# A nanobody against a bacterial isomerase, change by change

The target was (4S)-4-hydroxy-5-phosphonooxypentane-2,3-dione isomerase from Pseudomonadota: MFAVVVTFEIEQERMEEFLPAMQANARQSLAQEPGCHQFDVCTDPSRPAEVFLYELYSDAAAFAEHLDSAHFKTFDRVVAPMIRAKTVSTYSKVVQ

The starting binder was a nanobody (VHH): EVQLVESGGGVVQPGGSLRLSCAASGFSLNTLFLYWYRQAAGIERELIASITRGGSTDYVDSVKGRFTISRDNSENTMYLQMNSLRAEDTGLYYCATFRPSGGRQILVWGQGTLVTVSS

Here is the predicted structure of the unmutated complex.
């Protein structure tokens, strides 16, 4: 398993647009990518401009396929201007 | 100082061509997703083209087949080749990317370069 952890800081006034787009990307990734096994979209009321992702893929190649997918490219085109900043970390060892 | 600087805008006839440049200083474009946006008067900025590190590109339908995004990592610059220009392509063109800063990726915009397509 290959884990991808993302934290977004979203423009506060754009959060209502961002979340549905992110949720759609998560659903499409789980439905259309055999190598995508988990895609959690997390928020917390105490941090209203933050979105946290926990993603699991078969391996790094499966994550690369996610980044090349049509649904990811469409998502990225729509949401990139809404993101003030992001942090991306990957983990090649996962124990469940 | 971290910045993106666009150049190459100007006045051109319909059917003409322009090549826009976006030069980065203070950070490397080498591994980043790179974006071109445009803004017509009274309209929000729209993403029109993007390119990944690996060279995979994406375009909005209205420019597909006419515009080509590319990168030159040795010059720390990306380009937008615009062919078969139309009046509706008139606008301010911005480059953007998420630059690395202290373990985060922060959105950076250029100041824009003006493209005017008129007969």
């Amino acid at each position: 398993m290959f884990a991808v952890v993302v934290t977004f800081e979203i423009e506060q006034e754009r959060m209502e647009e961002f979340l549905p787009a992110m949720q759609a990307n998560a659903r499409q990734s789980l439905a259309q990518e055999p190598g995508c096994h988990q895609f959690d979209v997390c928020t917390d009321p105490s941090r209203p401009a933050e979105v946290f992702l926990y993603e699991l893929y078969s391996d790094a190649a499966a994550f690369a396929e996610h980044l090349d997918s049509a649904h990811f490219k469409t998502f990225d085109r729509v949401v990139a201007p809404m993101i003030r900043a992001k942090t991306v970390s990957t983990y090649s060892k996962v124990v469940q | 100082e971290v910045q993106l600087v666009e150049s190459g805008g100007g006045v051109v006839q319909p059917g003409g061509s322009l090549r826009l440049s976006c030069a980065a200083s203070g950070f490397s474009l080498n591994t980043l997703f790179l974006y071109w946006y445009r803004q017509a008067a009274g309209i929000e900025r729209e993403l029109i083209a993007s390119i990944t590190r690996g060279g995979s590109t994406d375009y909005v339908d209205s420019v597909k087949g006419r515009f080509t995004i590319s990168r030159d990592n040795s010059e720390n610059t990306m380009y937008l080749q615009m062919n078969s220009l139309r009046a509706e392509d008139t606008g301010l063109y911005y480059c953007a990317t998420f630059r690395p800063s202290g373990g985060r990726q922060i959105l950076v915009w250029g100041q824009g370069t003006l493209v005017t397509v008129s007969s």

The site combined a helical stretch of the target, including Leu67 to Pro81, with loop residue Ile83, the strand from Arg84 to Val88, and Glu9 on another strand. The nanobody's CDR1 and CDR2 loops and part of its framework faced the helical stretch, while CDR3 paired backbone to backbone with target Arg84 and Lys86. Residues are numbered sequentially along each chain, without an antibody numbering scheme.

All structures and effects on binding came from computational prediction, and none was measured. Each design was made from, and compared with, the best one so far, called the template.

## CDR3 along the target strand

The first change, I106D, replaced a CDR3 isoleucine that only grazed target Arg84 and Ala85. Modelled against the target, this variant showed a large loss in affinity. It could not be placed with confidence, and the old contacts were too faint to explain why. Aspartate, whose charge sits close to the backbone, may have disfavored the extended shape needed for strand pairing.

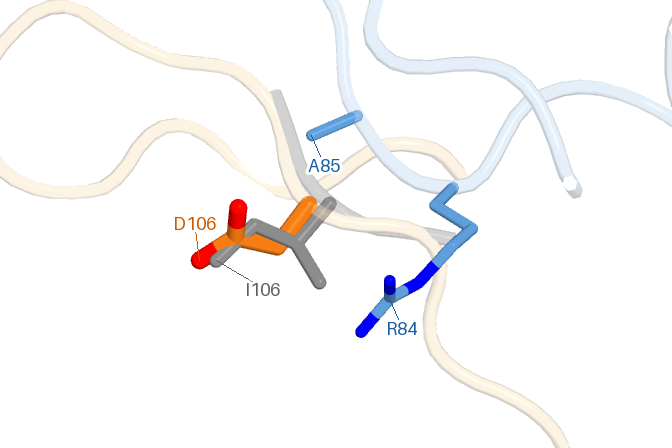
I106D beside target Arg84 and Ala85, with the old side chain in gray, the new one in orange and target residues in blue. Each close-up shows one of several predicted models, with close polar atoms joined by dashes; the text follows the consensus of the predictions, so the two can differ.

Next door, L107N replaced a leucine whose only contact was a backbone hydrogen bond with target Arg84. Edited this way, the binder was predicted to bind more strongly, and it became the template. Asn107 kept that bond, rested against target Arg84 and added hydrogen bonds to the backbone of target Ala80 and Ile83. Its amide probably satisfied polar groups that leucine could not. Elsewhere, binder Val60 met target Arg77, while binder Phe98 lost touch with target Ala80.

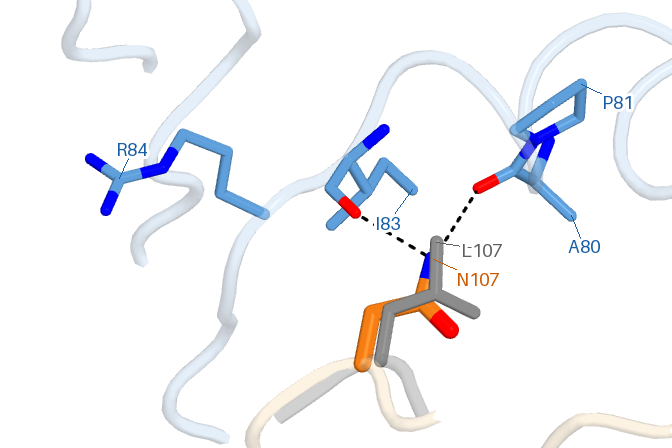
L107N with target Ala80, Pro81, Ile83 and Arg84.

F98D exchanged a CDR3 ring that lay against target Ile83 and Lys86 for a short acid. The predicted outcome for engagement of the target was a large loss. No reliable arrangement of the complex emerged. The ring had probably covered the isoleucine and the hydrocarbon stem of the lysine, a nonpolar surface on which a carboxylate would be costly to bury.

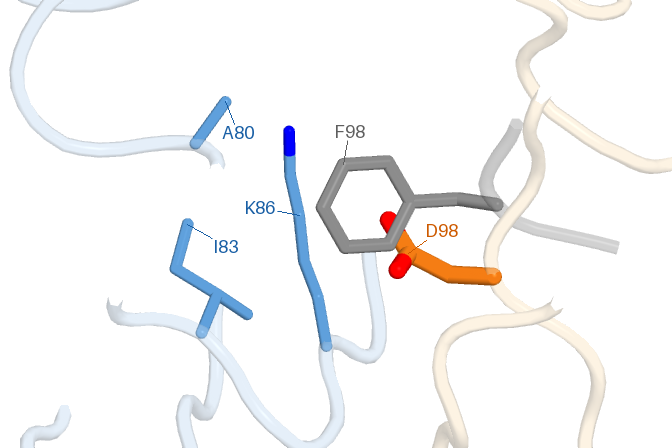
F98D with target Ala80, Ile83 and Lys86.

R104S shortened the CDR3 arginine that formed a salt bridge with target Glu9. With this change, the binder was expected to bind far worse. Its position on the target became uncertain. Serine has neither the reach nor the charge of arginine, so the result suggested that the bridge anchored this part of the loop.

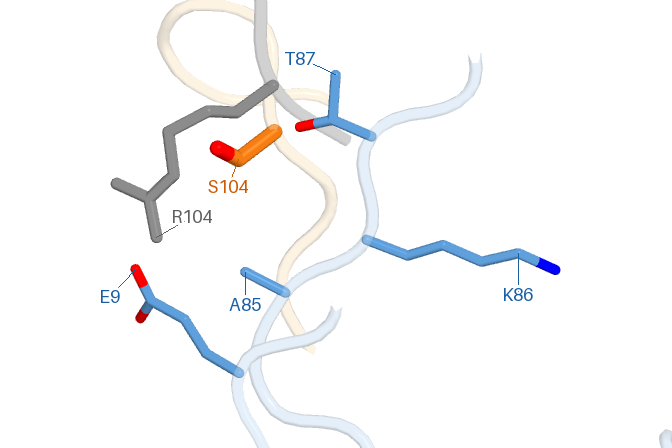
R104S with target Glu9, Ala85, Lys86 and Thr87.

## CDR2 on the helical face

S56W enlarged a CDR2 serine that, in this template, only brushed target Asp68 and Lys73. The prediction classed the mutant as affinity-reducing. Trp56 found no lasting partner, and binder Val60 lost its contact with target Arg77. The bulky ring may have nudged the binder aside without burying useful surface in return.

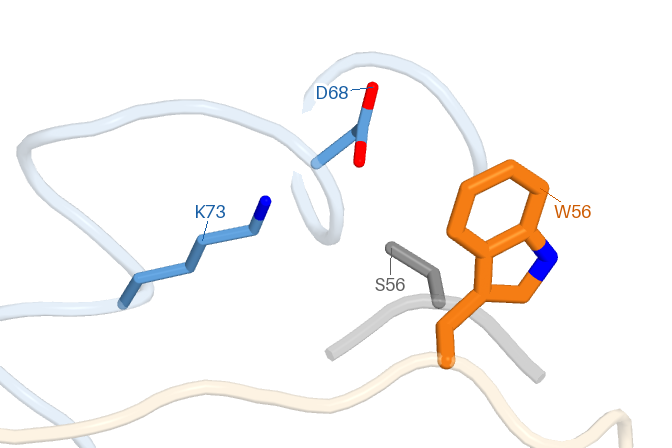
S56W near target Asp68 and Lys73.

D58H replaced a CDR2 aspartate that leaned on target Lys73 and formed a salt bridge with target Arg77. Adding it to the binder was predicted to make binding much weaker. The complex no longer had a dependable modelled geometry. A negative charge probably suited this spot beside two basic side chains, and a mostly neutral histidine could not supply one.

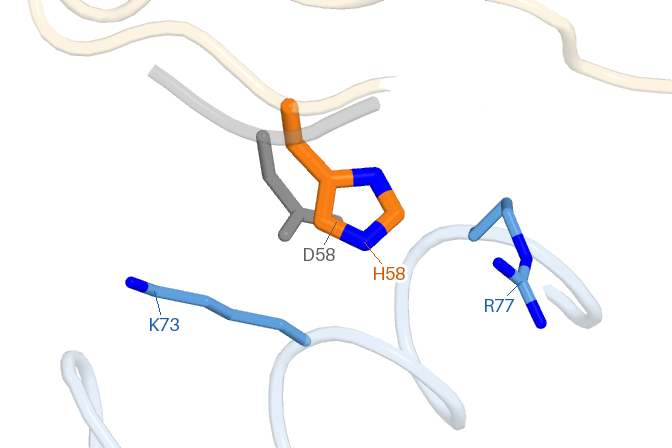
D58H with target Lys73 and Arg77.

G54S gave a side chain to a CDR2 glycine that had no stable contact with the target. This variant showed a computed gain in affinity, so the template now carried G54S+L107N. Ser54 hydrogen-bonded to target Asp68, binder Phe33 reached target Leu67, and binder Phe98 regained target Ala80. A small hydroxyl is a good donor to a carboxylate, and the new bond may have helped seat the binder on the helix.

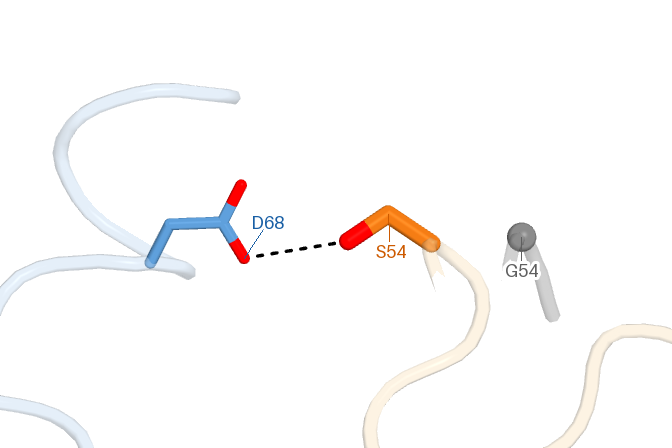
G54S beside target Asp68.

## CDR3 and its contacts with the strand

N107L restored the original leucine, replacing the amide that bonded to the backbone of target Ala80 and Ile83. So edited, the binder was predicted to hold the target less strongly, and Asn107 stayed. Leu107 retained only the backbone bond with target Arg84. This supported the idea that the amide's bonds mattered, with or without binder Ser54.

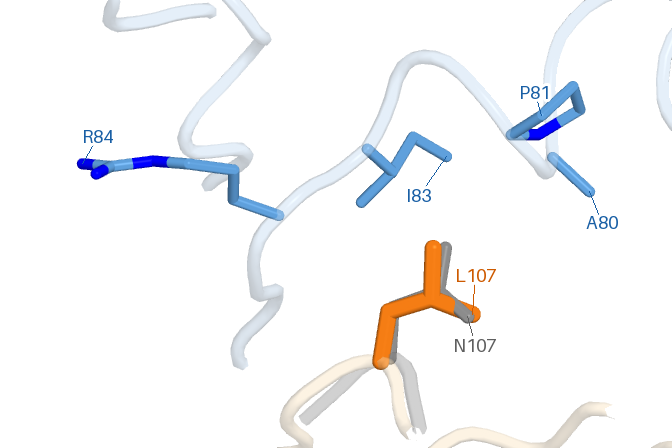
N107L with target Ala80, Pro81, Ile83 and Arg84.

R99A trimmed a CDR3 arginine that had no persistent partner on the target. The modelled outcome for binding was a large improvement, and the template became G54S+R99A+L107N. Ala99 had no such partner either, so the contacts did not explain the gain. One possibility was that removing a long, charged side chain let CDR3 adopt its bound shape more readily.

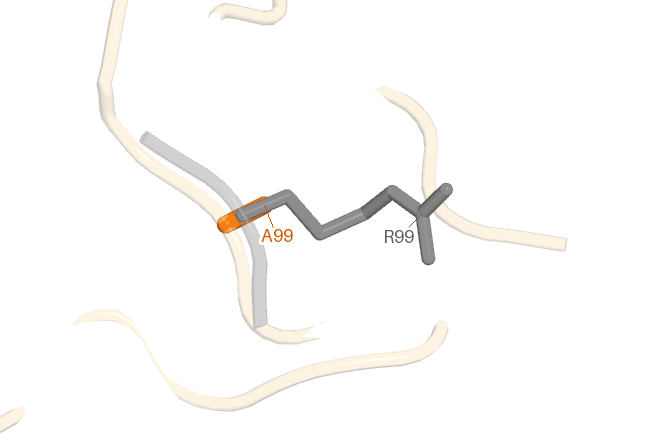
R99A, with no target residue close enough to be drawn.

R104H put histidine in place of the arginine that paired with target Glu9. Once this change was made, the binder was expected to bind worse. His104 formed a hydrogen bond to target Thr87, but the salt bridge was gone. Like serine, histidine probably lacked the length and steady positive charge to engage the glutamate, and its new bond apparently did not compensate.

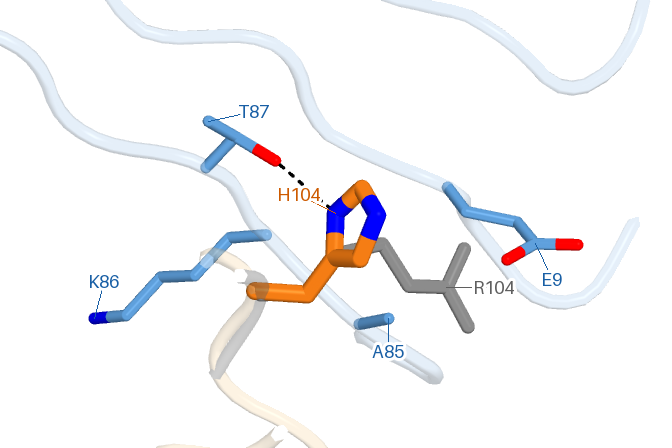
R104H with target Glu9, Ala85, Lys86 and Thr87.

I106E placed an acid where isoleucine lightly touched target Arg84 and Ala85. This mutant was predicted to be roughly affinity-neutral, and the template kept Ile106. Glu106 made the same glancing contacts, so negative charge alone seemed unlikely to explain the earlier aspartate result. Glutamate holds its charge farther out and suits extended backbones better, although the two acids were tried on different templates, which could also have mattered.

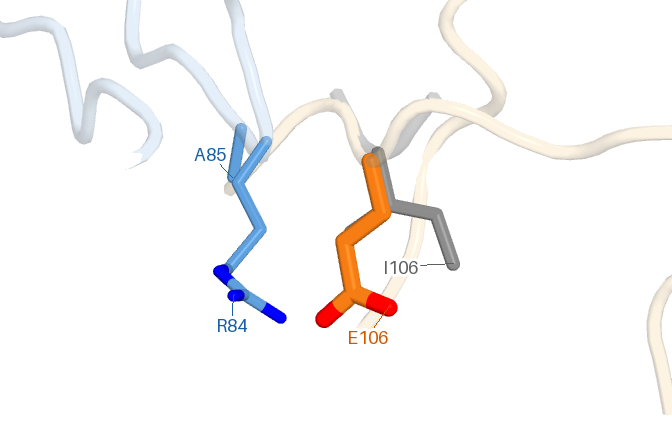
I106E beside target Arg84 and Ala85.

## Aromatic rings facing the helical stretch

F98Y added a hydroxyl to the CDR3 ring nestled against target Ala80, Ile83 and Lys86. The addition was predicted to weaken binding. Tyr98 kept that packing and hydrogen-bonded to the backbone of target Ala80, but binder Asn107 lost its own bond there. A template hydrogen bond between binder Thr52 and target Asp68 also disappeared. The hydroxyl may have competed for a backbone group that already had a partner.

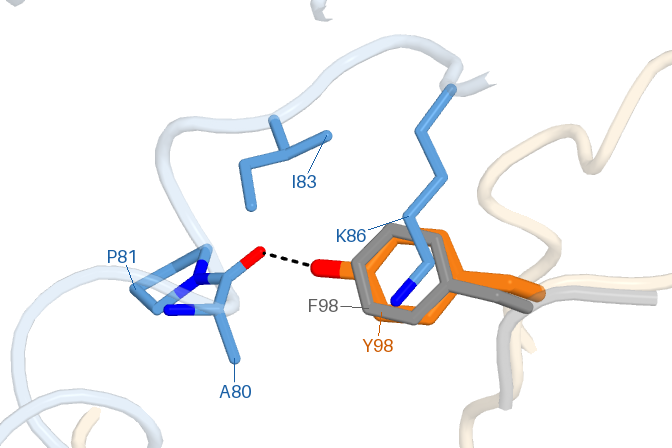
F98Y with target Ala80, Pro81, Ile83 and Lys86.

F33Y made the same substitution in CDR1, where phenylalanine sat against target Leu67 and Phe72. Assessed against the target, the variant showed a computed loss in affinity. Tyr33 only skimmed those residues and target Asp76. Binder Trp109 gained contact with target Pro81, but binder Thr52 and Ser54 lost their bonds to target Asp68, and Thr52 also left target Lys73. The polar tip probably fitted the hydrophobic patch poorly and shifted the neighboring CDR2.

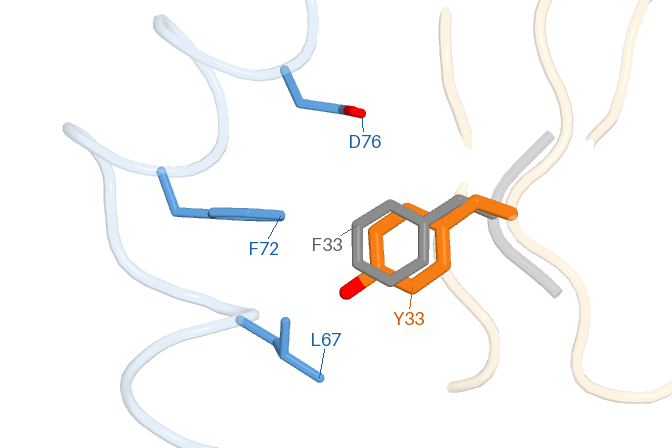
F33Y with target Leu67, Phe72 and Asp76.

## The junction of helix and strand

N107Y put a large ring in place of the asparagine that bonded to the backbone of target Ala80 and Ile83 and lay against target Arg84. With this edit, the binder was predicted to bind much less strongly. Tyr107 kept the backbone bond with target Arg84 and settled against target Ala80 and Pro81, but the side-chain hydrogen bonds were lost. Packing appeared to be a poor substitute for them.

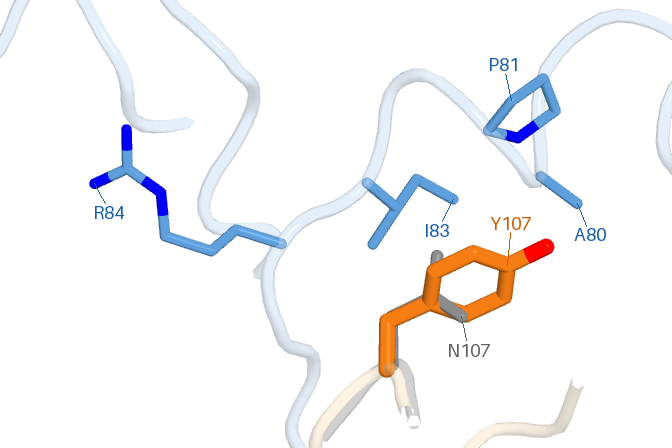
N107Y with target Ala80, Pro81, Ile83 and Arg84.

N107E swapped the same amide, the partner of target Ala80 and Ile83, for a longer acid. The computed outcome for engagement was a large loss. Glu107 preserved only the backbone bond with target Arg84, while binder Phe33 picked up a contact with target Asp76. A charged glutamate cannot donate hydrogen bonds to backbone carbonyls, so this position probably needed a compact donor, and polarity alone was not enough.

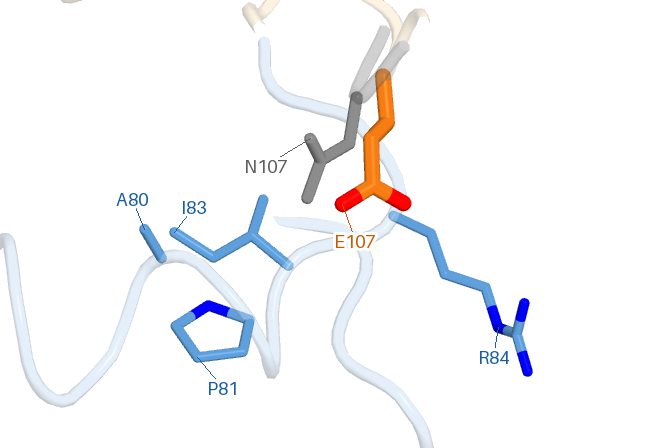
N107E with target Ala80, Pro81, Ile83 and Arg84.

## The flanks of the site

G103V added a branched side chain at a CDR3 glycine that scarcely reached target Thr87. With this change, the binder was expected to bind about equally well, and the template kept glycine. Val103 made only faint contact with target Lys86 and Thr87. The position seemed to have room for a side chain but little surface for it to cover.

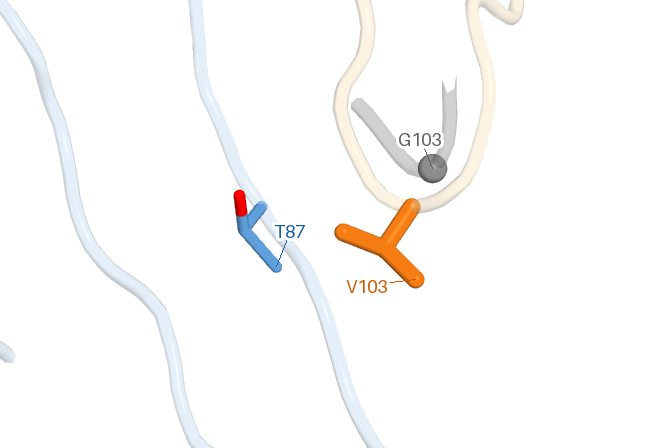
G103V beside target Thr87.

F33M replaced the CDR1 ring on target Leu67 and Phe72 with a flexible nonpolar chain. The prediction marked this mutant as affinity-reducing. Met33 lost both contacts and merely grazed target Asp76. Binder Thr52 came away from target Lys73, although binder Trp109 met target Pro81. Together with the tyrosine result, this suggested that the patch preferred a side chain that was both flat and fully nonpolar.

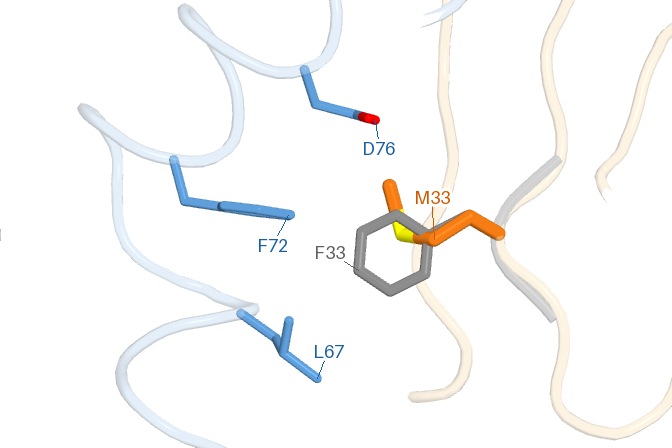
F33M with target Leu67, Phe72 and Asp76.

## The whole interface

The best design carried G54S+R99A+L107N and was predicted to bind far better than the start, with a confidently modelled interface.

Its sequence was: EVQLVESGGGVVQPGGSLRLSCAASGFSLNTLFLYWYRQAAGIERELIASITRSGSTDYVDSVKGRFTISRDNSENTMYLQMNSLRAEDTGLYYCATFAPSGGRQINVWGQGTLVTVSS

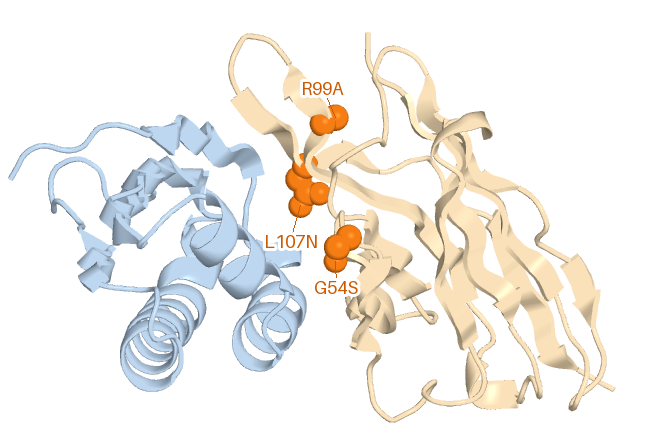
The final complex, with the target in pale blue, the binder in pale orange and the side chains from G54S+R99A+L107N as orange spheres.

Along the target's helical face, the predictions favored phenylalanine at binder position 33, against target Leu67 and Phe72. In CDR2 they favored small hydroxyl side chains, with Thr52 and Ser54 bonding to target Asp68 and Ser56 to target Lys73, plus an acid at 58 for target Arg77. Binder Tyr35 bonded to target Asp76, Tyr37 covered target Pro81, and Leu47 and Val60 lay against target Arg77, but these residues, like Thr52, were never varied.

Toward the strand, the predictions favored phenylalanine at binder position 98, arginine at 104 to reach target Glu9, and asparagine at 107 to bond with the target backbone, alongside main-chain pairing through positions 105 and 107. They also strongly preferred alanine to arginine at 99, despite its lack of steady target contact.

Valine at binder position 103 and glutamate at 106 were tolerated without clear benefit. The predictions argued against giving up either salt bridge, replacing either phenylalanine even with tyrosine, and placing tryptophan at 56, aspartate at 106, or leucine, tyrosine or glutamate at 107.